Q: The target is a response regulatory domain-containing protein from Intrasporangiaceae, possibly a single domain of it: MTALRSDPTPQGPDVVRVLVVDDVHILRIGLASLFSLEGDLELCGAAESGEQAVEVARRTHPDVVLMDIRMPGIGGVEATRRILQDLPTTQVVVLTGEPSVQGRRAALEAGAAAYIVKDAVPSTVLDAVRGVGRGRQPGIPR

The starting binder is an antibody Fv, numbered sequentially along each chain: VH: DVQLQESGPGLVKPSQSLSLTCSVTGYSITSIVAVNWIRQFPGNKLEWMGYIFLDGNTYYNPSLKNRVSITRDTSKNQFFLKLNSVTAEDTARYYCTRVRRYFMYWGQGTLVTVSA VL: DIVMTQSQKFMSTSVGDRVSITCKASQNIDKFVAWYQQKPGQSPKLLIYSASKRFTGVPDRFTGSGSGTDFTLTINNMKSEDLADYFCQQQYKTPLTFGAGTKLELK

Predicted complex (target, then binder):
């Protein structure tokens, strides 16, 4: 998977830049399409694995990563940990199709800002991305 | 009222390249997240050829062995398919499709015959 | 590659019948299957997505079921306008793949 071209956005928090990570093709495309019609949100990349997510995040510097947790390879929890280690101002929202107490704990311990079930209505996903992304204004520490 | 319309030559000689255009009306392609090219052979078998993502990156079916390229031109609101080194086995109806949310929307298709 | 198998290439049926068309995936694809209807001279039209959800405008006599590897499209009270080719498609992983199709014919 490759990244959207990074675009310098010096205008502060008007547009939240989003990286979408999911190994399921139609889910990744479907999640990406949620942001294409929102004026305050910008899709800056997409990835189909945890490893690719780390790479794309380094190139695109997203404000928010939508992270699927169950993927082959390192998976979403480890990808979350690595992204936040590299990019401490980035926020991660975990999406899961199989919610569990252990999964929620692992995601939060890795530093995720939110943990959402994948079948949530689109507005719930958009609101979470907006809420998490606006809390990460330029120059304001986490 | 989004329309996808494939166009191109109906007849192509073996060993040449086929080039097809997908013209989009009613919607800007800068907001289309993914466009696929899919072909349907005589006998109705369907084959996904590849797609181009919103960021301009392309993903191809390995079965096409690097013969395929998909591109776009946002100023013309068009997507393109090029398939190199064609043989009679490439005779098919070629479709462009777009994905919106979880739905695939199909063009009308254009028939390409590869014959000497 | 994920192989989608529609074992019945042709099915003979009558108006009013209940018809079931099957599709088997070579690996677990969860619910990520679409079903298409194609009439002669037309492009495929989406009927069912996510294994069981009807697309807008599709009559309720069309239902989809299954998960994992085994999927079924059912037409209740079959009508003459339902005579067509039917294809399943997996949307789980690229390359995206289709079943070979099932053609409904009148007895």
């Amino acid at each position: 998977m490759t990244a959207l071209r990074s675009d310098p956005t010096p205008q502060g928090p008007d547009v939240v830049r989003v990286l979408v990570v999911d190994d399921v093709h139609i889910l990744r495309i479907g999640l990406a399409s949620l942001f294409s019609l929102e004026g305050d949100l910008e899709l800056c990349g997409a990835a189909e694995s945890g490893e690719q997510a780390v790479e794309v995040a380094r190139r695109t510097h997203p404000d928010v990563v939508l992270m699927d947790i169950r993927m082959p390879g390192i998976g979403g929890v480890e990808a979350t940990r690595r992204i936040l280690q590299d990019l401490p101002t980035t926020q991660v929202v975990v999406l899961t199709g199989e919610p569990s107490v252990q999964g929620r704990r692992a995601a939060l311990e890795a530093g995720a800002a939110a943990y959402i079930v994948k079948d949530a209505v689109p507005s719930t996903v958009l609101d979470a991305v907006r809420g998490v992304g606006r809390g990460r204004q330029p120059g304001i520490p986490r | 009222d989004v329309q996808l319309q494939e166009s191109g030559p109906g007849l192509v000689k073996p060993s040449q390249s086929l080039s097809l255009t997908c013209s989009v009306t009613g919607y800007s392609i800068t907001s289309i997240v993914a466009v696929n090219w899919i072909r349907q052979f005589p006998g109705n078998k369907l084959e996904w050829m590849g797609y181009i993502f919103l960021d301009g990156n392309t993903y191809y079916n390995p079965s096409l062995k690097n013969r395929v390229s998909i591109t776009r031109d946002t100023s013309k609101n068009q997507f393109f398919l090029k398939l190199n080194s064609v043989t009679a086995e490439d005779t098919a109806r070629y479709y462009c499709t777009r994905v919106r949310r979880y739905f695939m929307y199909w063009g009308q298709g254009t028939l390409v015959t590869v014959s000497a | 590659d994920i192989v989608m198998t529609q074992s019945q290439k042709f099915m003979s049926t009558s108006v009013g019948d209940r018809v079931s068309i099957t599709c088997k995936a070579s690996q677990n694809i969860d619910k990520f299957v679409a079903w298409y209807q194609q009439k002669p001279g037309q492009s495929p039209k989406l009927l069912i997505y996510s294994a069981s959800k009807r697309f807008t405008g599709v009559p309720d006599r069309f239902t989809g079921s299954g998960s994992g590897t085994d999927f079924t499209l059912t037409i209740n009270n079959m009508k003459s306008e339902d005579l067509a080719d039917y294809f399943c498609q997996q949307q789980y992983k690229t390359p995206l793949t289709f079943g070979a199709g099932t053609k409904l014919e009148l007895k």

Where do they meet?

A: Mainly along target V24 to L37, a largely helical stretch, with L43 and A46 on a nearby strand. The light chain meets target V24 to L27, while the heavy loops cover I29, A32 and S33. All structures and binding effects here are computed rather than measured, and may be mistaken.

Q: Does heavy D55Y/N57Y hurt binding?

A: Yes, predicted binding falls sharply. Heavy D55 rests against target L4, and heavy N57 grazes target T2 and A3. Two large rings may crowd this spot, but the variant has no reliable pose to show it.

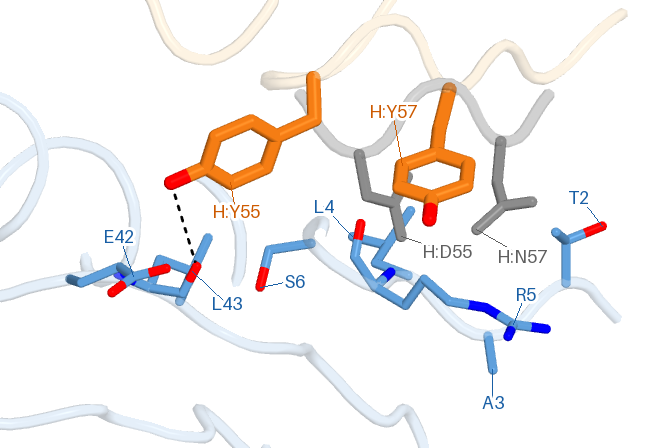
Heavy D55Y/N57Y near target T2, A3 and L4, with old side chains gray, new ones orange and target residues blue, as in every close-up. These views use one predicted model apiece and draw its polar contacts as dashes; some don't hold up in repeat predictions, and the text doesn't count them.

Q: Assess whether heavy F53V/Y59V damages binding.

A: It does; predicted binding suffers badly. Heavy F53 spans target I29, A32, L43 and A46, and heavy Y59 hydrogen-bonds to target T2. The new pose is uncertain, but valine has neither the reach nor the hydroxyl, so either loss could matter.

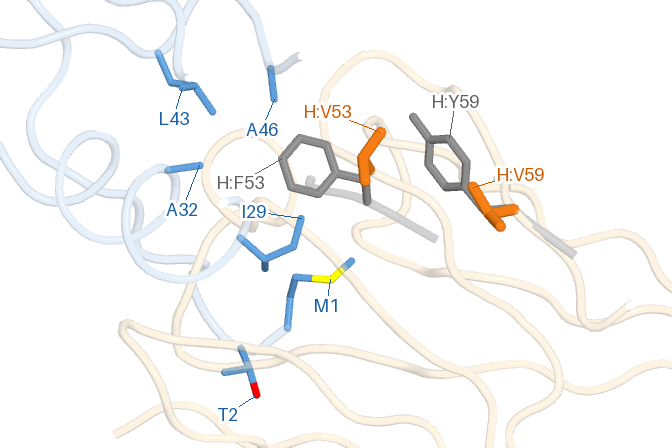
Heavy F53V/Y59V with target T2, I29, A32, L43 and A46.

Q: If the binder carried light Q91L, would binding get stronger?

A: No, it is predicted to stay about the same. Both residues touch target I26 and hydrogen-bond to it backbone to backbone, which needs no particular side chain. Heavy V99 also gains contact with I26, but the starting sequence remains the working design.

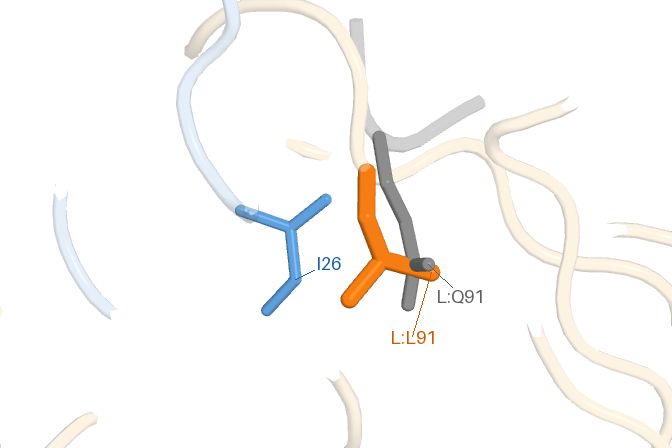
Light Q91L beside target I26.

Q: Does heavy F53V/D55V hurt binding?

A: Yes, severely in the prediction, leaving no dependable pose. The contacts at stake are heavy F53's hydrophobic patch and heavy D55's with target L4. Both pairs containing F53V fare badly, suggesting the ring matters, though neither isolates it.

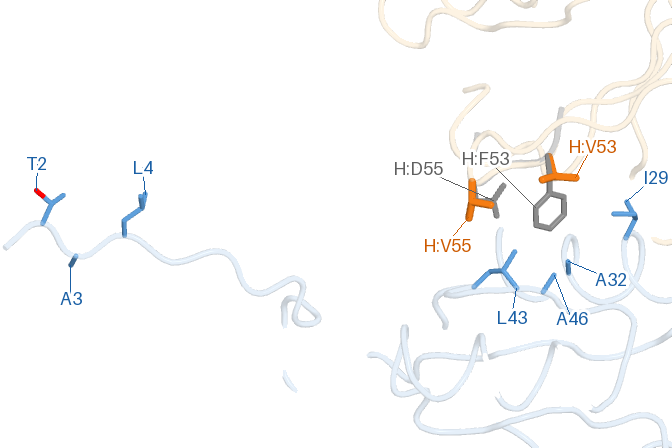
Heavy F53V/D55V with target L4, I29, A32, L43 and A46.

Q: Assess whether heavy V33L damages binding.

A: It does; modelled binding is far weaker. Leucine touches target A32 and S33 just as valine does, so the contacts don't explain the drop. A longer side chain may fit poorly so close to the helix.

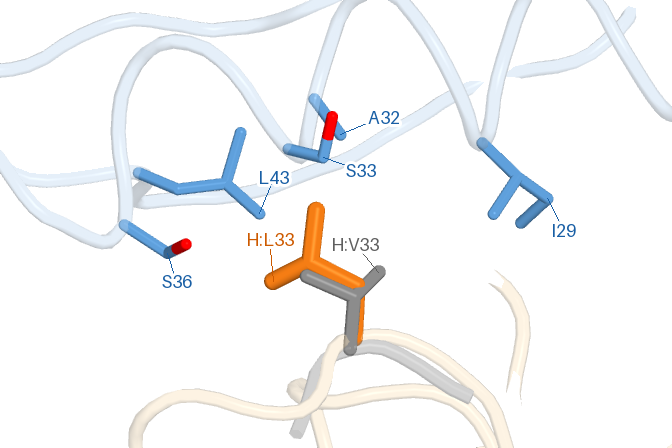
Heavy V33L beside target A32 and S33.

Q: With heavy N57S and light L96Y, would binding get stronger?

A: No, it is expected to weaken greatly. Heavy N57 only brushes target T2 and A3, whereas light L96 lies against target H25. Tyrosine may crowd that histidine, but without a trustworthy pose neither substitution can be singled out.

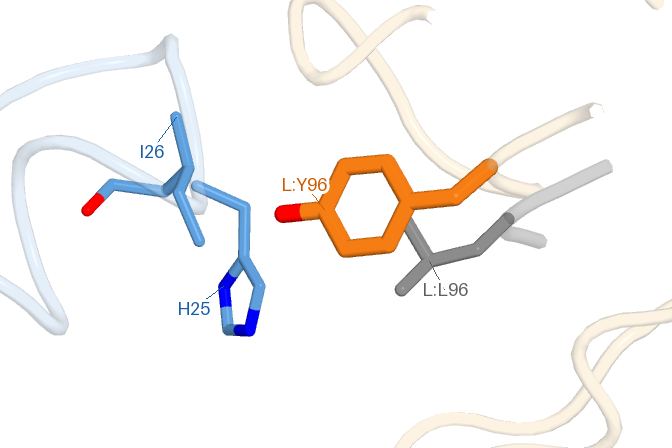
Light L96Y beside target H25 and I26.

Q: Does light Y92G/T94N hurt binding?

A: Yes, the predicted loss is large. Glycine keeps the backbone hydrogen bond to target H25 but loses tyrosine's contact with target V24. Light N94 hydrogen-bonds to H25 where threonine nestled against it, and heavy Y27 gains a bond to target D7. These polar gains apparently cannot replace the lost packing.

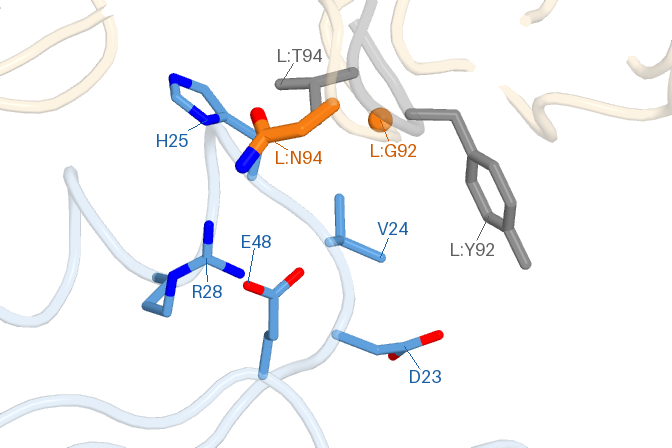
Light Y92G/T94N with target V24 and H25.

Q: Assess whether heavy S31N with light Q91Y damages binding.

A: It does; computed binding drops steeply, and no pose is convincing. Heavy S31 only skims target S36, while light Q91 sits against target I26. Since leucine is tolerated at light 91, tyrosine's bulk is a plausible cause, though unproven.

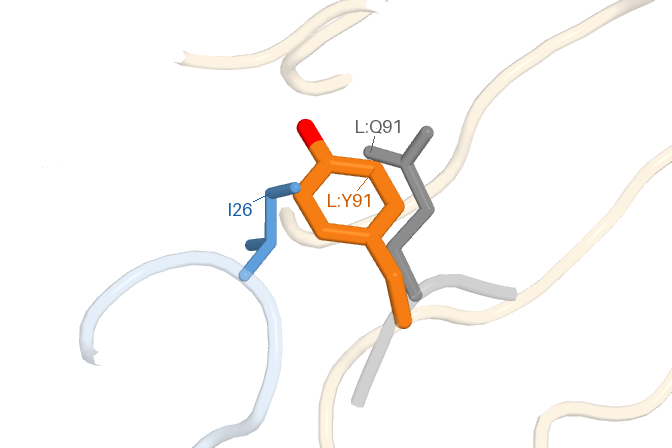
Light Q91Y next to target I26.

Q: If the binder carried heavy A34E, would binding get stronger?

A: No, the prediction hardly moves. Glutamate keeps alanine's contact with target I29 and adds a hydrogen bond to target H25, perhaps offset by the cost of burying a charge. The working design is still the starting one.

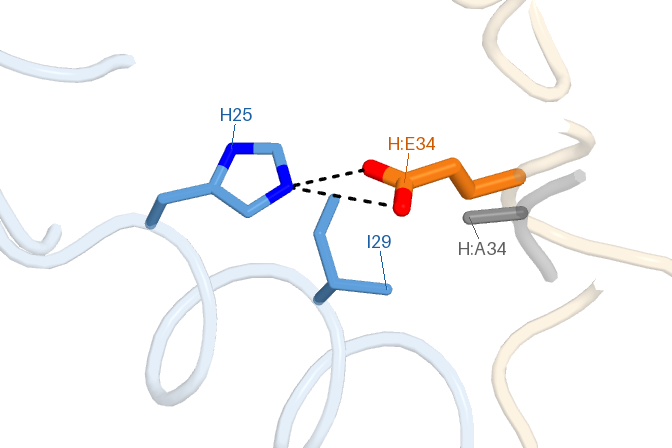
Heavy A34E with target H25 and I29.

Q: Does heavy V33P/R101F hurt binding?

A: No, it is predicted to help, and both substitutions enter the working design. Proline keeps valine's contacts with target A32 and S33; it is compact, unlike leucine, and may stiffen the loop. Phenylalanine retains arginine's backbone hydrogen bond to target S33 and adds nonpolar contact with target L34 and P122. Either could supply the gain.

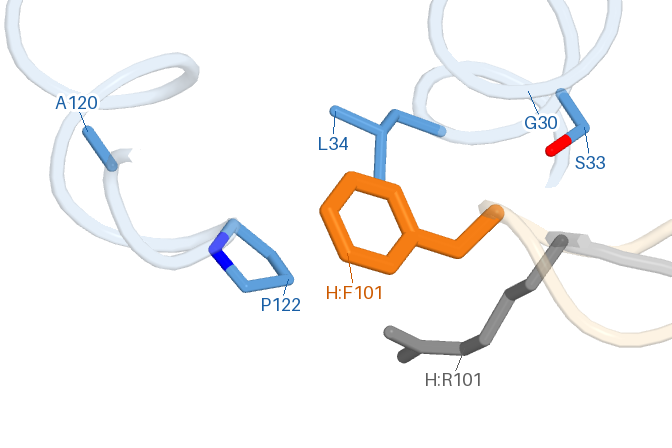
Heavy R101F with target S33, L34 and P122.

Q: Assess whether heavy Y27F/Y51R damages binding.

A: It does; predicted binding suffers heavily, with no credible pose. In the working design, heavy Y27 hydrogen-bonds to target S36 and leans on S36 and L37, while heavy Y51 contacts target H25. Phenylalanine lacks the hydroxyl, and arginine puts a positive charge beside the histidine; both could cost something.

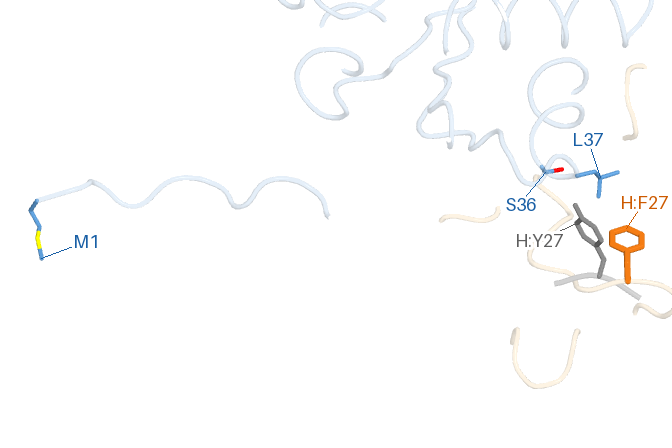
Heavy Y27F near target S36 and L37.

Q: If the binder carried heavy V99T, would binding get stronger?

A: Yes, it is predicted to strengthen, so T99 joins the working design. Threonine, shaped like valine but with a hydroxyl, still touches target I29. The pose shifts: heavy L54 reaches target A32 and L43, and heavy F101 settles against target S33 while leaving P122. Heavy R100 loses its packing against target L37. The gain may come from this reseating.

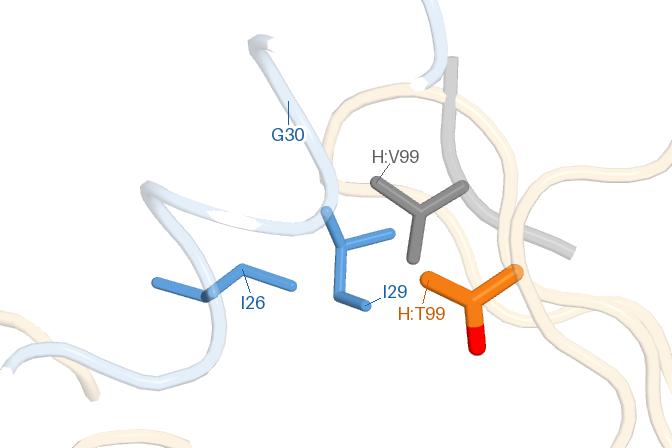
Heavy V99T with target I26, I29 and G30.

Q: Does heavy F101R hurt binding?

A: No, predicted binding is essentially unchanged. Arginine keeps the backbone bond to target S33 but gives up the ring's packing against S33, L34 and L37. Perhaps compensating, heavy P33 and R100 gain contacts around target S33 and S36. The ring seems dispensable here, hinting that proline drove the earlier gain, though the background now differs. The working design keeps F101.

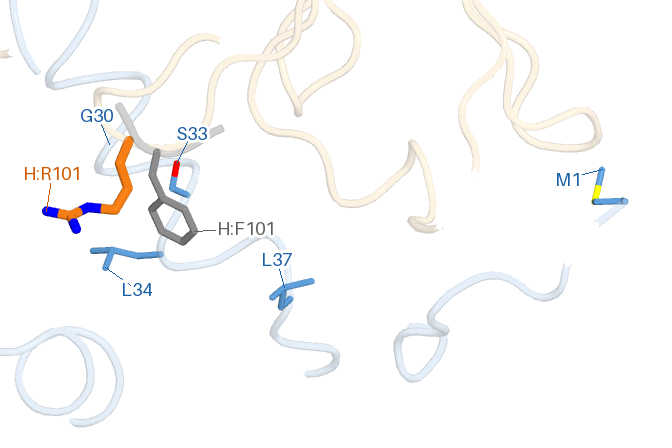
Heavy F101R with target S33, L34 and L37.

Q: Assess whether heavy S31K/Y102F damages binding.

A: It doesn't; modelled binding improves, and both are carried forward. Lysine, like serine, only grazes target S36. Phenylalanine keeps tyrosine's contacts with target I26 and L27 but no longer reaches G30. Shedding a hydroxyl may suit this greasy surface, though the lysine could contribute too.

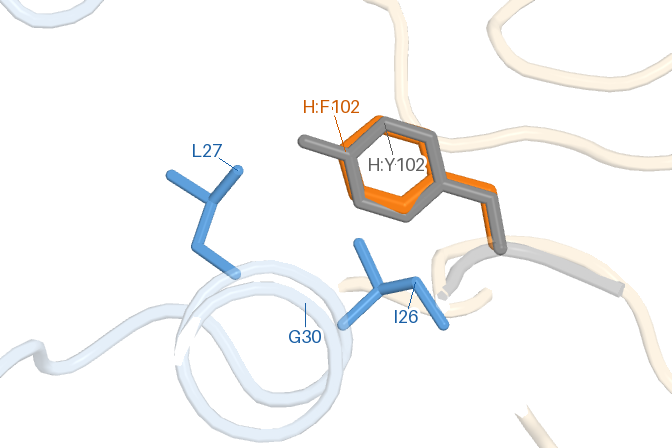
Heavy Y102F with target I26, L27 and G30.

Q: If the binder carried heavy R100D, would binding get stronger?

A: No, it is expected to stay about level. Arginine makes only glancing contact with target S33 and L37, and aspartate hydrogen-bonds to S33. Charge seems to matter little here, and the working design keeps R100.

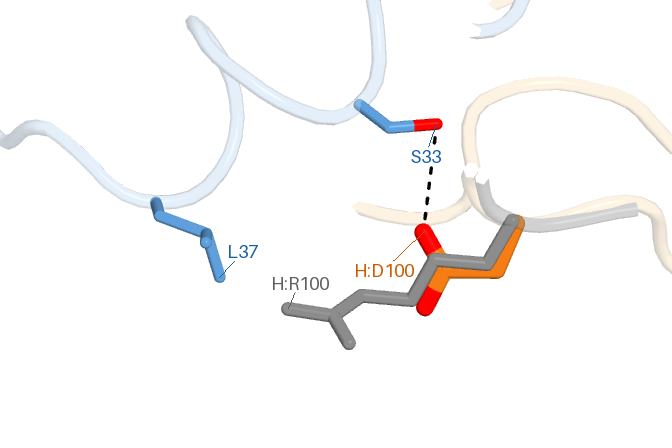
Heavy R100D near target S33 and L37.

Q: Which design comes out best?

A: The one with heavy S31K/V33P/V99T/R101F/Y102F and the original light chain. It has a confidently modelled interface and is predicted to bind far better than the start: VH: DVQLQESGPGLVKPSQSLSLTCSVTGYSITKIPAVNWIRQFPGNKLEWMGYIFLDGNTYYNPSLKNRVSITRDTSKNQFFLKLNSVTAEDTARYYCTRTRFFFMYWGQGTLVTVSA VL: DIVMTQSQKFMSTSVGDRVSITCKASQNIDKFVAWYQQKPGQSPKLLIYSASKRFTGVPDRFTGSGSGTDFTLTINNMKSEDLADYFCQQQYKTPLTFGAGTKLELK

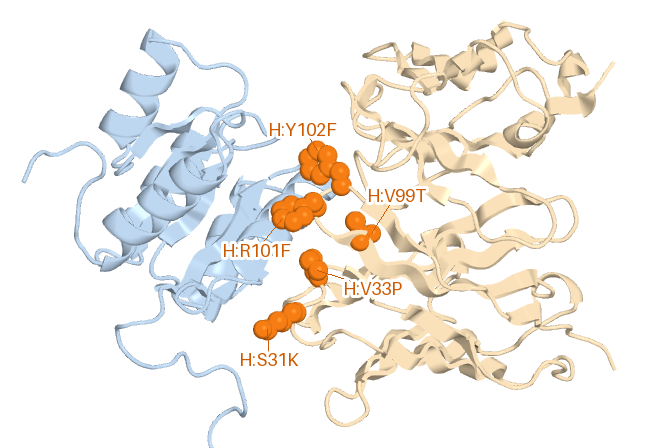
The whole final complex, with the target pale blue, the binder pale orange and side chains that differ from the start as orange spheres.

Q: What does this target want from a binder?

A: The predictions favor close, mostly nonpolar packing around its helix. That means an aromatic ring at heavy 53 over target I29, A32, L43 and A46, with heavy L54 alongside, and phenylalanine at heavy 102 joining light F32 against target I26 and L27. Compact residues suit heavy 33 and 99, with proline and threonine in the best design. Light Y92 covers target V24, while heavy Y51 and light T94 and L96 surround target H25. Backbone hydrogen bonds from light 91, light 92 and heavy 101 complete the interface; light 91 accepts glutamine or leucine, and heavy 101 phenylalanine or arginine.

The predictions disfavor leucine at heavy 33. On evidence from paired substitutions only, they also argue against shrinking heavy 53 or light 92, putting arginine at heavy 51, or adding rings at heavy 55 and 57 or light 91 and 96. Extra hydrogen bonds from heavy 34 or 100 bring no clear predicted benefit.